User: The target is barstar, the barnase inhibitor, from Actinomadura coerulea.

Target sequence: MTSPPHWLTLTSDPVPGAVDGHACRTRAAFFHEAARALDLPDYFGHNWDALLDCLRDLDQPALTVARADELLAEEDPRDLAILLEILAEREVPTTFAAAPERMPVLRTRLAAALP

Starting nanobody, numbered sequentially: EVQLQASGGGLVQAGGSLRLSCAASGRTSTLLGIAWFRQAPGKEREFVTAIRWSDGSTSYTDSVKGRFTISRDNAKNTVYLEMNSLKPEDTAVYYCATSYSDDLLDLAKVSALRYWGQGTQVTVSS

Modelled complex:
């Protein structure tokens, strides 16, 4: 994988308080966790287009994901590509954490999903 | 972002056929579905048909069922709209559109579509 974009940090360090990728293997689960972690408004519609619109309105949003190798792992790879495109629009500071032995899986998925 | 280009419109006699194409380019890795809408002069854009990219599932507005067929070619990132038994009331500018949704109900709502192609004129003479 080429170097990640400047807004995305990959780490094997512990990331307390993160969204847990293991709990977000599906799109629906991710939207529930993201709504909490980003303090999204009650009218958030739990879809990608709604997430994009909410992120445009937030002041200094940031996202940290633990076990990021498992994030959206039960979905079509297009979902991760959409998430990364949405985060890239405002260059939302994003940290993806994974255990060292899982980092190659994460990097492979990111290489396929990033432009 | 994904970019869409509609083509294939023209003038045809009632009862005739046309095939429209919607070619997707750019960030096609984010494409989850494509919808066709049409707009007759003085009217609002109305839903015609949609296709989910992953499994090819489709939906159609009632007035075109049995006459129009939507299909996809994943290798070309292109959607086709085969229009048969055309009627004068099918005369409109036809648009293809998409969003970050694979829900056929969302794809049927003009307000839910984020990216629109330029339209192609279909004129059906009596």
């Amino acid at each position: 994988m080429t170097s990640p974009p400047h807004w995305l940090t990959l780490t094997s360090d512990p990331v307390p308080g993160a969204v847990d990728g293991h709990a977000c293997r599906t799109r629906a689960a991710f939207f529930h966790e993201a709504a909490r972690a980003l303090d999204l408004p009650d009218y958030f519609g739990h879809n990608w287009d709604a997430l994009l619109d909410c992120l445009r309105d937030l002041d200094q949003p940031a996202l940290t994901v633990a076990r990021a190798d498992e994030l959206l792992a039960e979905e079509d790879p297009r979902d991760l590509a959409i998430l990364l495109e949405i985060l890239a629009e405002r260059e939302v500071p994003t940290t993806f954490a994974a255990a060292p032995e899982r980092m190659p899986v994460l990097r492979t998925r990111l290489a396929a999903a990033l432009p | 972002e994904v970019q869409l280009q509609a083509s294939g419109g023209g003038l045809v006699q009632a009862g005739g056929s046309l095939r429209l194409s919607c070619a997707a380019s750019g960030r096609t890795s984010t494409l989850l579905g494509i919808a066709w809408f049409r707009q007759a002069p003085g009217k609002e854009r109305e839903f015609v048909t949609a296709i989910r990219w992953s499994d090819g599932s489709t939906s159609y507005t009632d007035s075109v069922k049995g006459r129009f067929t939507i299909s996809r070619d994943n290798a070309k990132n292109t959607v086709y709209l085969e229009m048969n038994s055309l009627k004068p009331e099918d005369t409109a500018v036809y648009y293809c559109a998409t969003s970050y949704s694979d829900d056929l109900l969302d794809l049927a709502k003009v307000s839910a579509l984020r990216y629109w192609g330029q339209g192609t004129q279909v004129t059906v003479s009596s």

Advisor: All structures and binding effects here are computed rather than measured, and may be mistaken.

User: The first mutant combines D106Q and S111D in the binder's CDR3, where neither original residue steadily touches the target. Does it reduce predicted affinity?

Advisor: No, it raises it, and this becomes the current lead. Neither new residue makes steady contact either, so the contacts don't explain the gain.

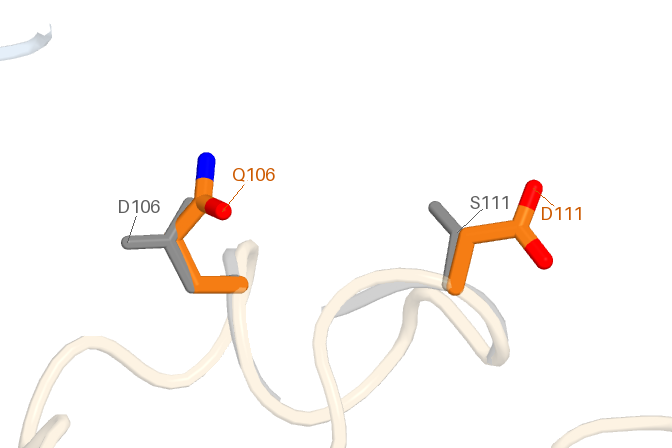
D106Q and S111D, with old side chains gray and new ones orange; target residues, blue in close-ups, are too distant to appear. In every panel, a dashed line is a polar contact in that particular model; some don't hold up in repeat predictions, and the text doesn't count them.

User: CDR3's Tyr100 packs against target Trp48, Asp49, Ile82, Glu85 and Ile86, hydrogen-bonding to Glu85 and, through its backbone, to Asp49. Would binding be better or worse after Y100V?

Advisor: Much worse, by prediction, with no reliable bound arrangement. Valine is probably too short to cover this largely hydrophobic patch as the ring does.

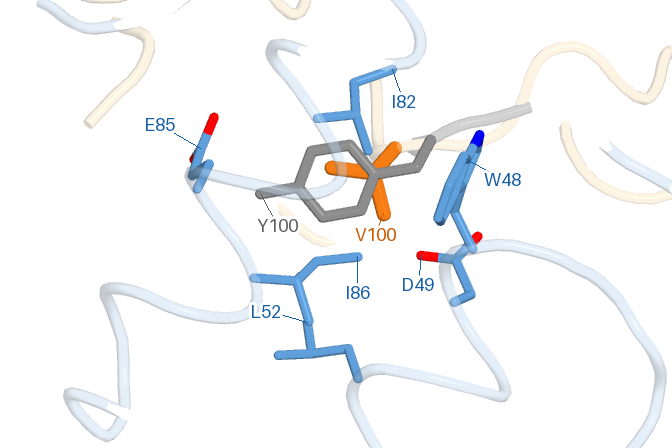
Y100V beside target Trp48, Asp49, Ile82, Glu85 and Ile86.

User: CDR3's Arg114 forms salt bridges with target Asp49 and Asp53, bonds to Asp49's backbone and rests against Leu52, near the like-charged Arg56. Pick the word for Y100I with R114Y: stronger or weaker?

Advisor: Far weaker in the model, which cannot place the binder confidently. Isoleucine lacks the ring and tyrosine lacks the charge; either loss could be responsible.

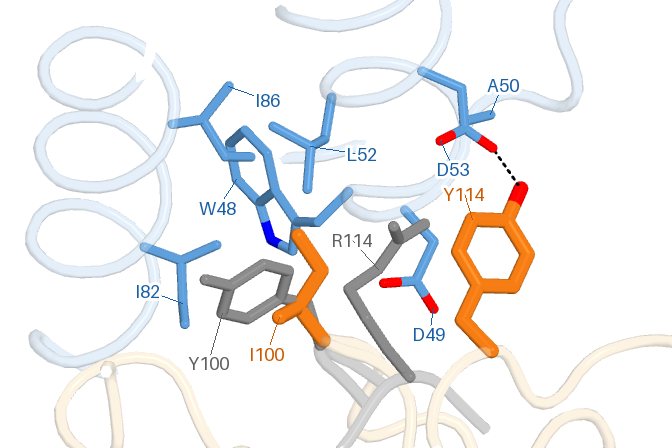
Y100I and R114Y near target Trp48, Asp49, Asp53 and Ile82.

User: Y100S with R114K changes the same ring and salt-bridging residue. Is it expected to keep, gain or lose binding?

Advisor: Likely to lose a great deal, and no convincing complex emerges. Lysine keeps the charge, but serine offers little packing surface, so this doesn't show whether lysine alone would serve.

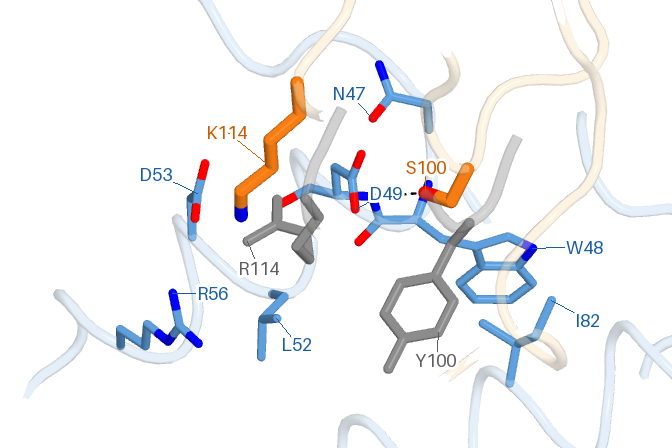
Y100S and R114K near target Trp48, Asp49, Asp53 and Ile82.

User: CDR1's Ser29 grazes target Arg78 and Ala81, while CDR3's Ser99 hydrogen-bonds to target Asp49. Does S29I with S99Y reduce affinity?

Advisor: Yes, the predicted drop is large. Ile29 only brushes Arg78, and Tyr99 only brushes Asp49. The binder shifts: its Ser101 gains bonds to Asp49 and its Thr30 to Glu85, but Arg114 loses its Asp49 bonds and Tyr100 its Glu85 packing. The added bulk may unseat the loops.

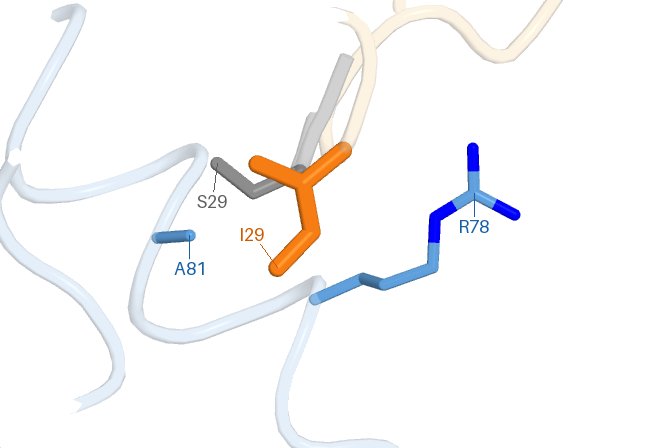
S29I beside target Arg78 and Ala81.

User: CDR1's Thr30 packs against target Ala81, Ile82 and Glu85, and Arg114 pairs with the two aspartates. Better or worse after T30R with R114V?

Advisor: Much worse, apparently, as the model finds no dependable fit. Arginine may crowd Thr30's spot, and valine cannot form salt bridges, but their effects can't be separated.

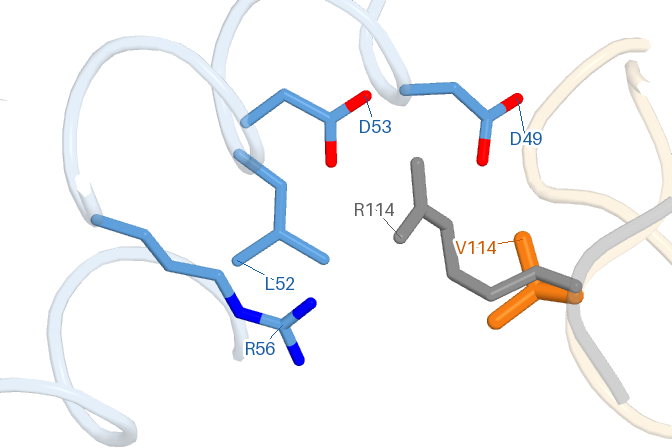
R114V, overlaid on the earlier design's pose, near target Asp49, Leu52, Asp53 and Arg56.

User: CDR1's Leu31 hydrogen-bonds to target Arg78 through its backbone. Is L31D stronger or weaker?

Advisor: Far weaker by prediction, with its placement uncertain. Aspartate could make the same backbone bond, so the contacts don't explain this. Perhaps a hydrophobic side chain here helps shape the loop.

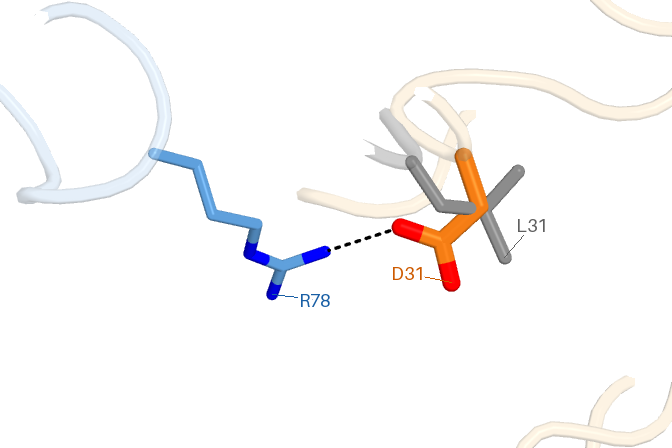
L31D beside target Arg78.

User: Ser29 lies at the contact's edge, and CDR1's Leu32 packs against target Arg78 and Ile82. Should S29T with L32F keep, gain or lose binding?

Advisor: It is predicted to lose heavily, with no trustworthy binding position. Phenylalanine may be too large for leucine's space, though the threonine could contribute.

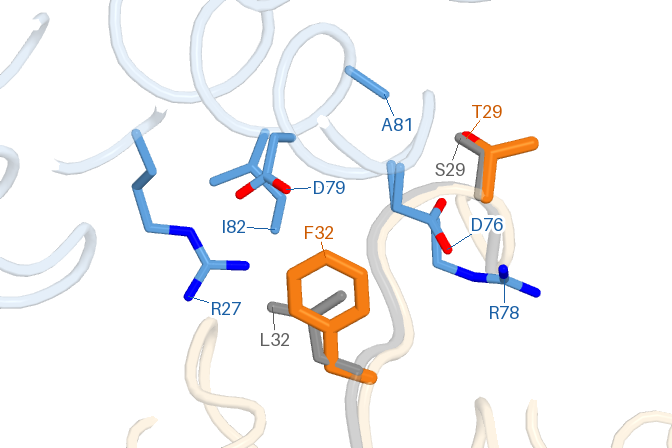
S29T and L32F near target Arg78, Ala81 and Ile82.

User: Binder Ser99 and Arg114 both bond to target Asp49. Does S99K with R114N reduce affinity?

Advisor: Yes, sharply, in a prediction that yields no reliable complex. A positive charge at position 99 apparently cannot stand in for the arginine, and lysine may bring problems of its own.

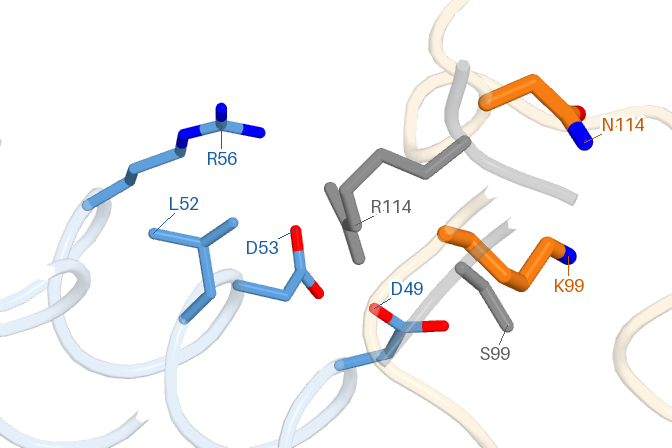
S99K and R114N near target Asp49, Leu52 and Asp53.

User: Would R114S alone, at the residue bridging target Asp49 and Asp53, be better or worse?

Advisor: Much worse, the model suggests. Ser114 hydrogen-bonds to Asp49, but both salt bridges and the Leu52 packing disappear. CDR1 also loses contacts with target Arg78 and Ala81, and new bonds from binder Thr30 and Tyr115 to target Glu85 and Glu89 don't compensate. Arginine's reach and charge seem to steady the whole interface.

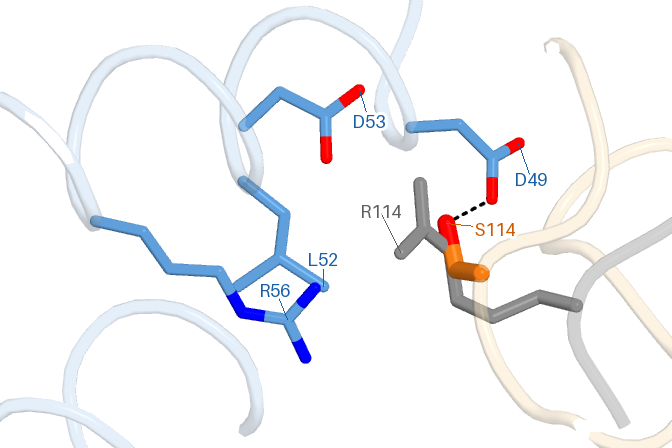
R114S near target Asp49, Leu52, Asp53 and Arg56.

User: Leu31 has its backbone bond to target Arg78, and Ser99 its bond to target Asp49. Is L31I with S99N stronger or weaker?

Advisor: Stronger, by prediction, so both mutations join the current lead. Ile31 keeps the backbone bond and stays hydrophobic, which may suit the loop. Asn99 only grazes Asp49, and Tyr100 loses its Glu85 contacts, so the interface offers no clear explanation, and neither mutation can be credited alone.

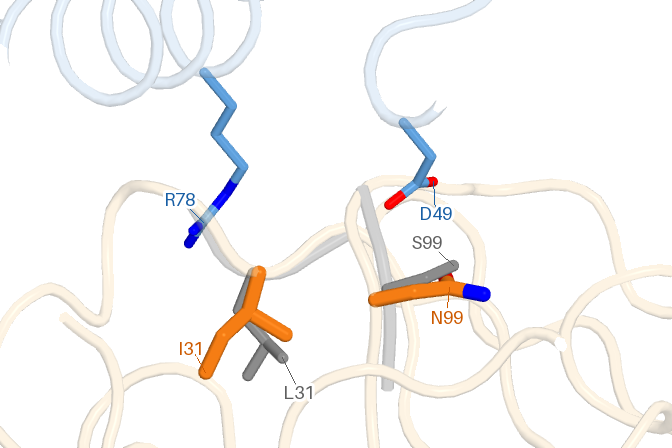
L31I and S99N near target Arg78 and Asp49.

User: Leu32 rests on target Arg78 and Ile82. Is L32I expected to keep, gain or lose binding?

Advisor: Likely to lose some, so the current lead stands. Ile32 touches the same two residues, but branching nearer the backbone may make it fit less well.

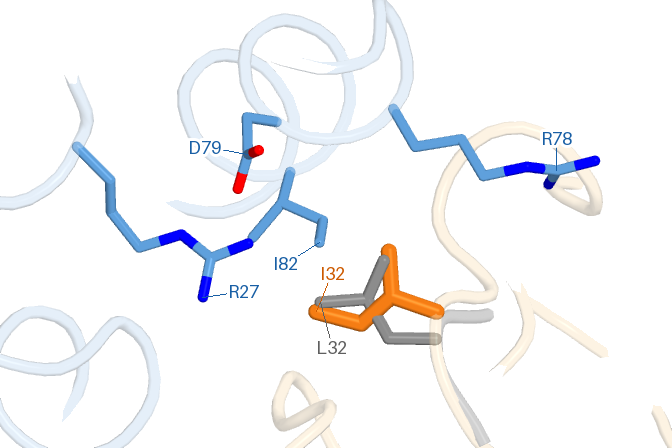
L32I beside target Arg78 and Ile82.

User: Tyr100 now packs against target Trp48, Asp49, Ile82 and Ile86, and CDR3's Asp102 forms a salt bridge with target Arg27. Does Y100M with D102P reduce affinity?

Advisor: Yes, greatly, according to the model, which settles on no clear arrangement. Methionine lacks the flat ring, while proline removes the charge and constrains the backbone. Either could matter.

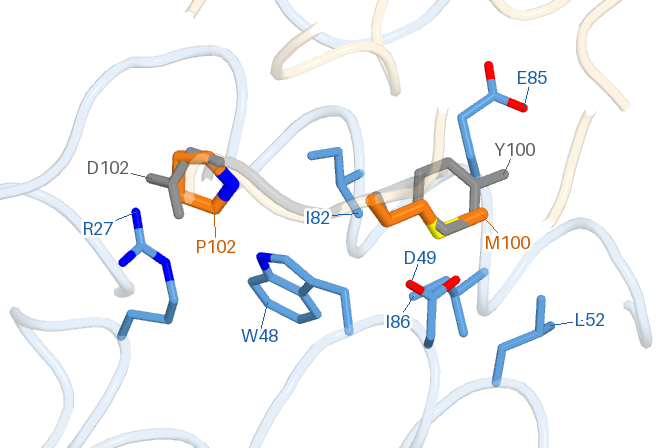
Y100M and D102P near target Arg27, Trp48, Asp49 and Ile82.

User: Leu32 contacts target Arg78 and Ile82, and Arg114 the aspartate pair. Better or worse after L32F with R114G?

Advisor: Predicted to be much worse, with no credible fit. Glycine removes the salt bridges, as serine does, which could suffice whatever phenylalanine contributes.

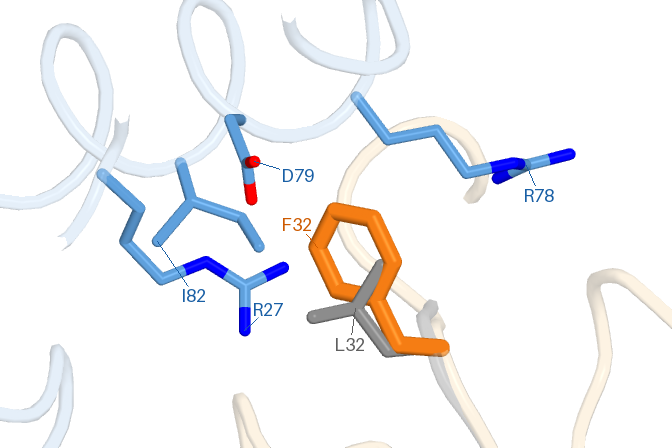
L32F, overlaid on the earlier design's pose, near target Arg78 and Ile82.

User: CDR1's Thr28 bonds through its backbone to target Arg78, where Leu32 also packs. Is T28V with L32E stronger or weaker?

Advisor: Far weaker in the prediction, and the binder's position is unresolved. Glutamate would put a charge against hydrophobic Ile82 and near acidic Asp79 on the target, a plausible cost, though valine's share is unknown.

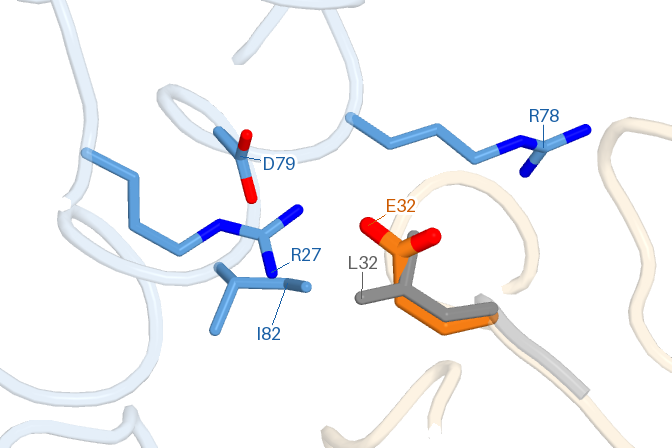
L32E near target Arg78, Asp79 and Ile82.

User: T28E with Y100R changes that backbone-bonding threonine and the ring against target Trp48. Should it keep, gain or lose binding?

Advisor: It is expected to lose a lot, with no dependable complex. Arginine probably suits the hydrophobic patch poorly, although glutamate may also hurt.

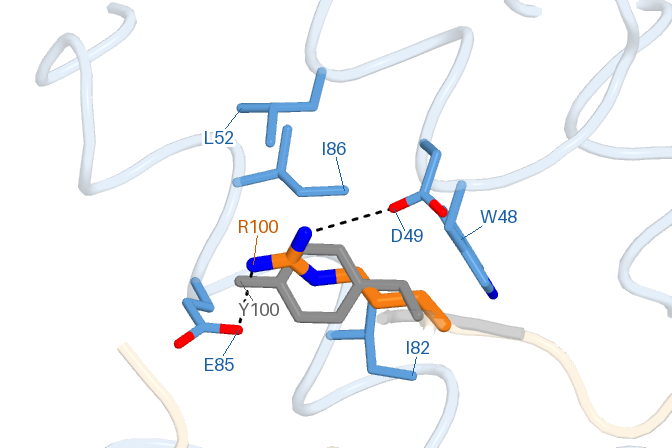
Y100R near target Trp48, Asp49, Ile82 and Ile86.

User: The binder's own Arg27, in CDR1, forms a salt bridge with target Glu85, packs against Pro115 and bonds to the backbones of Ala81 and Ala113. Does R27W, with Y100K at the ring position, reduce affinity?

Advisor: Yes, the computed loss is large, and the placement unreliable. Tryptophan cannot reproduce arginine's charged network, but Tyr100 goes too, so neither mutation takes the blame alone.

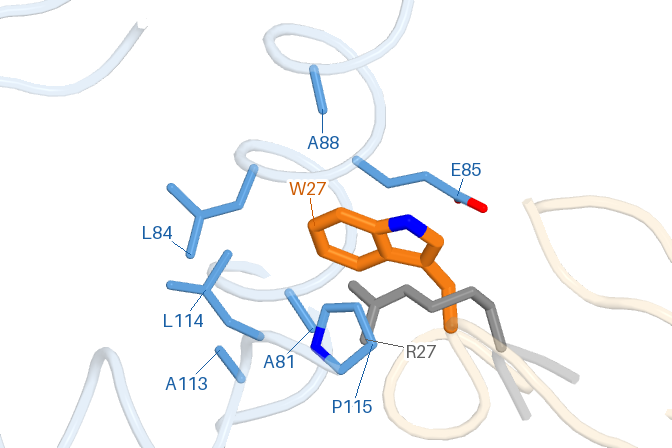
R27W near target Ala81, Glu85, Ala113 and Pro115.

User: Ser29 only brushes target Arg78, Ala81 and Ala113. Better or worse after S29N?

Advisor: Better, by prediction, and it becomes the current lead. Asn29 hydrogen-bonds to the backbone of target Ala112. Its longer polar side chain probably reaches a partner that serine cannot.

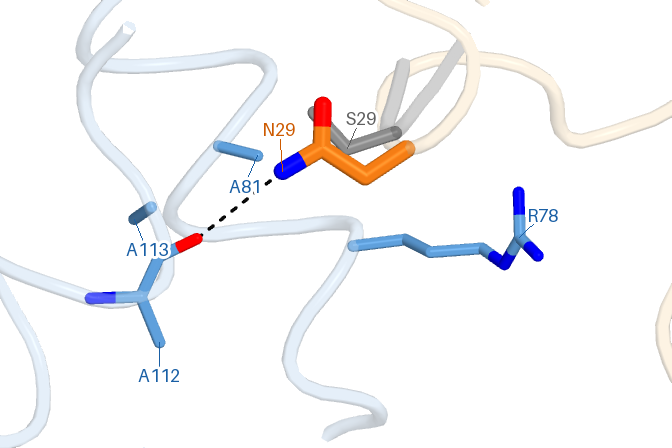
S29N near target Arg78, Ala81, Ala112 and Ala113.

User: Which design is best overall?

Advisor: That last mutant, carrying S29N, L31I, S99N, D106Q and S111D. It has a confidently modelled interface and is predicted to bind far better than the start.

Final sequence: EVQLQASGGGLVQAGGSLRLSCAASGRTNTILGIAWFRQAPGKEREFVTAIRWSDGSTSYTDSVKGRFTISRDNAKNTVYLEMNSLKPEDTAVYYCATNYSDDLLQLAKVDALRYWGQGTQVTVSS

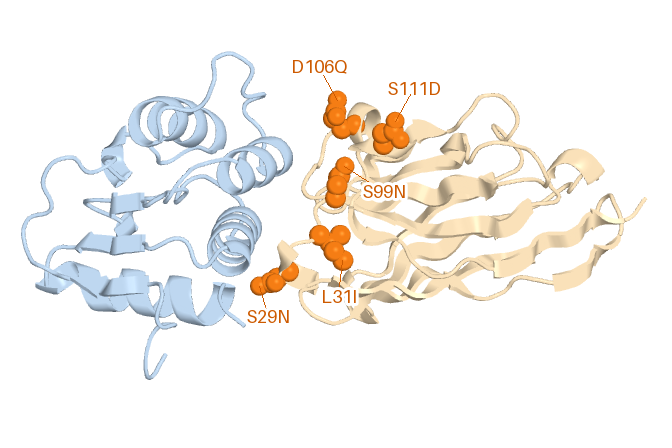
The final complex, with the target pale blue, the binder pale orange and mutated side chains as orange spheres.

User: What does this target want from a binder?

Advisor: The predictions favor two CDR3 anchors: Tyr100's aromatic ring against target Trp48, Ile82 and Ile86, and Arg114's long, positive side chain at target Asp49 and Asp53. In CDR1, they favor leucine at 32 against target Arg78 and Ile82, a hydrophobic residue at 31, and asparagine at 29 to reach the target's Ala112 backbone.

Binder Arg27, Thr28, Thr30 and Asp102 also contact the target and seem worth keeping, though none is changed alone. Asn99, Gln106 and Asp111 arrive in favorable pairs, with their individual roles unclear.

The predictions argue against replacing either anchor, putting aspartate at 31 or swapping Leu32 even for isoleucine. More tentatively, they discourage bulky side chains at 29, 30 and 99.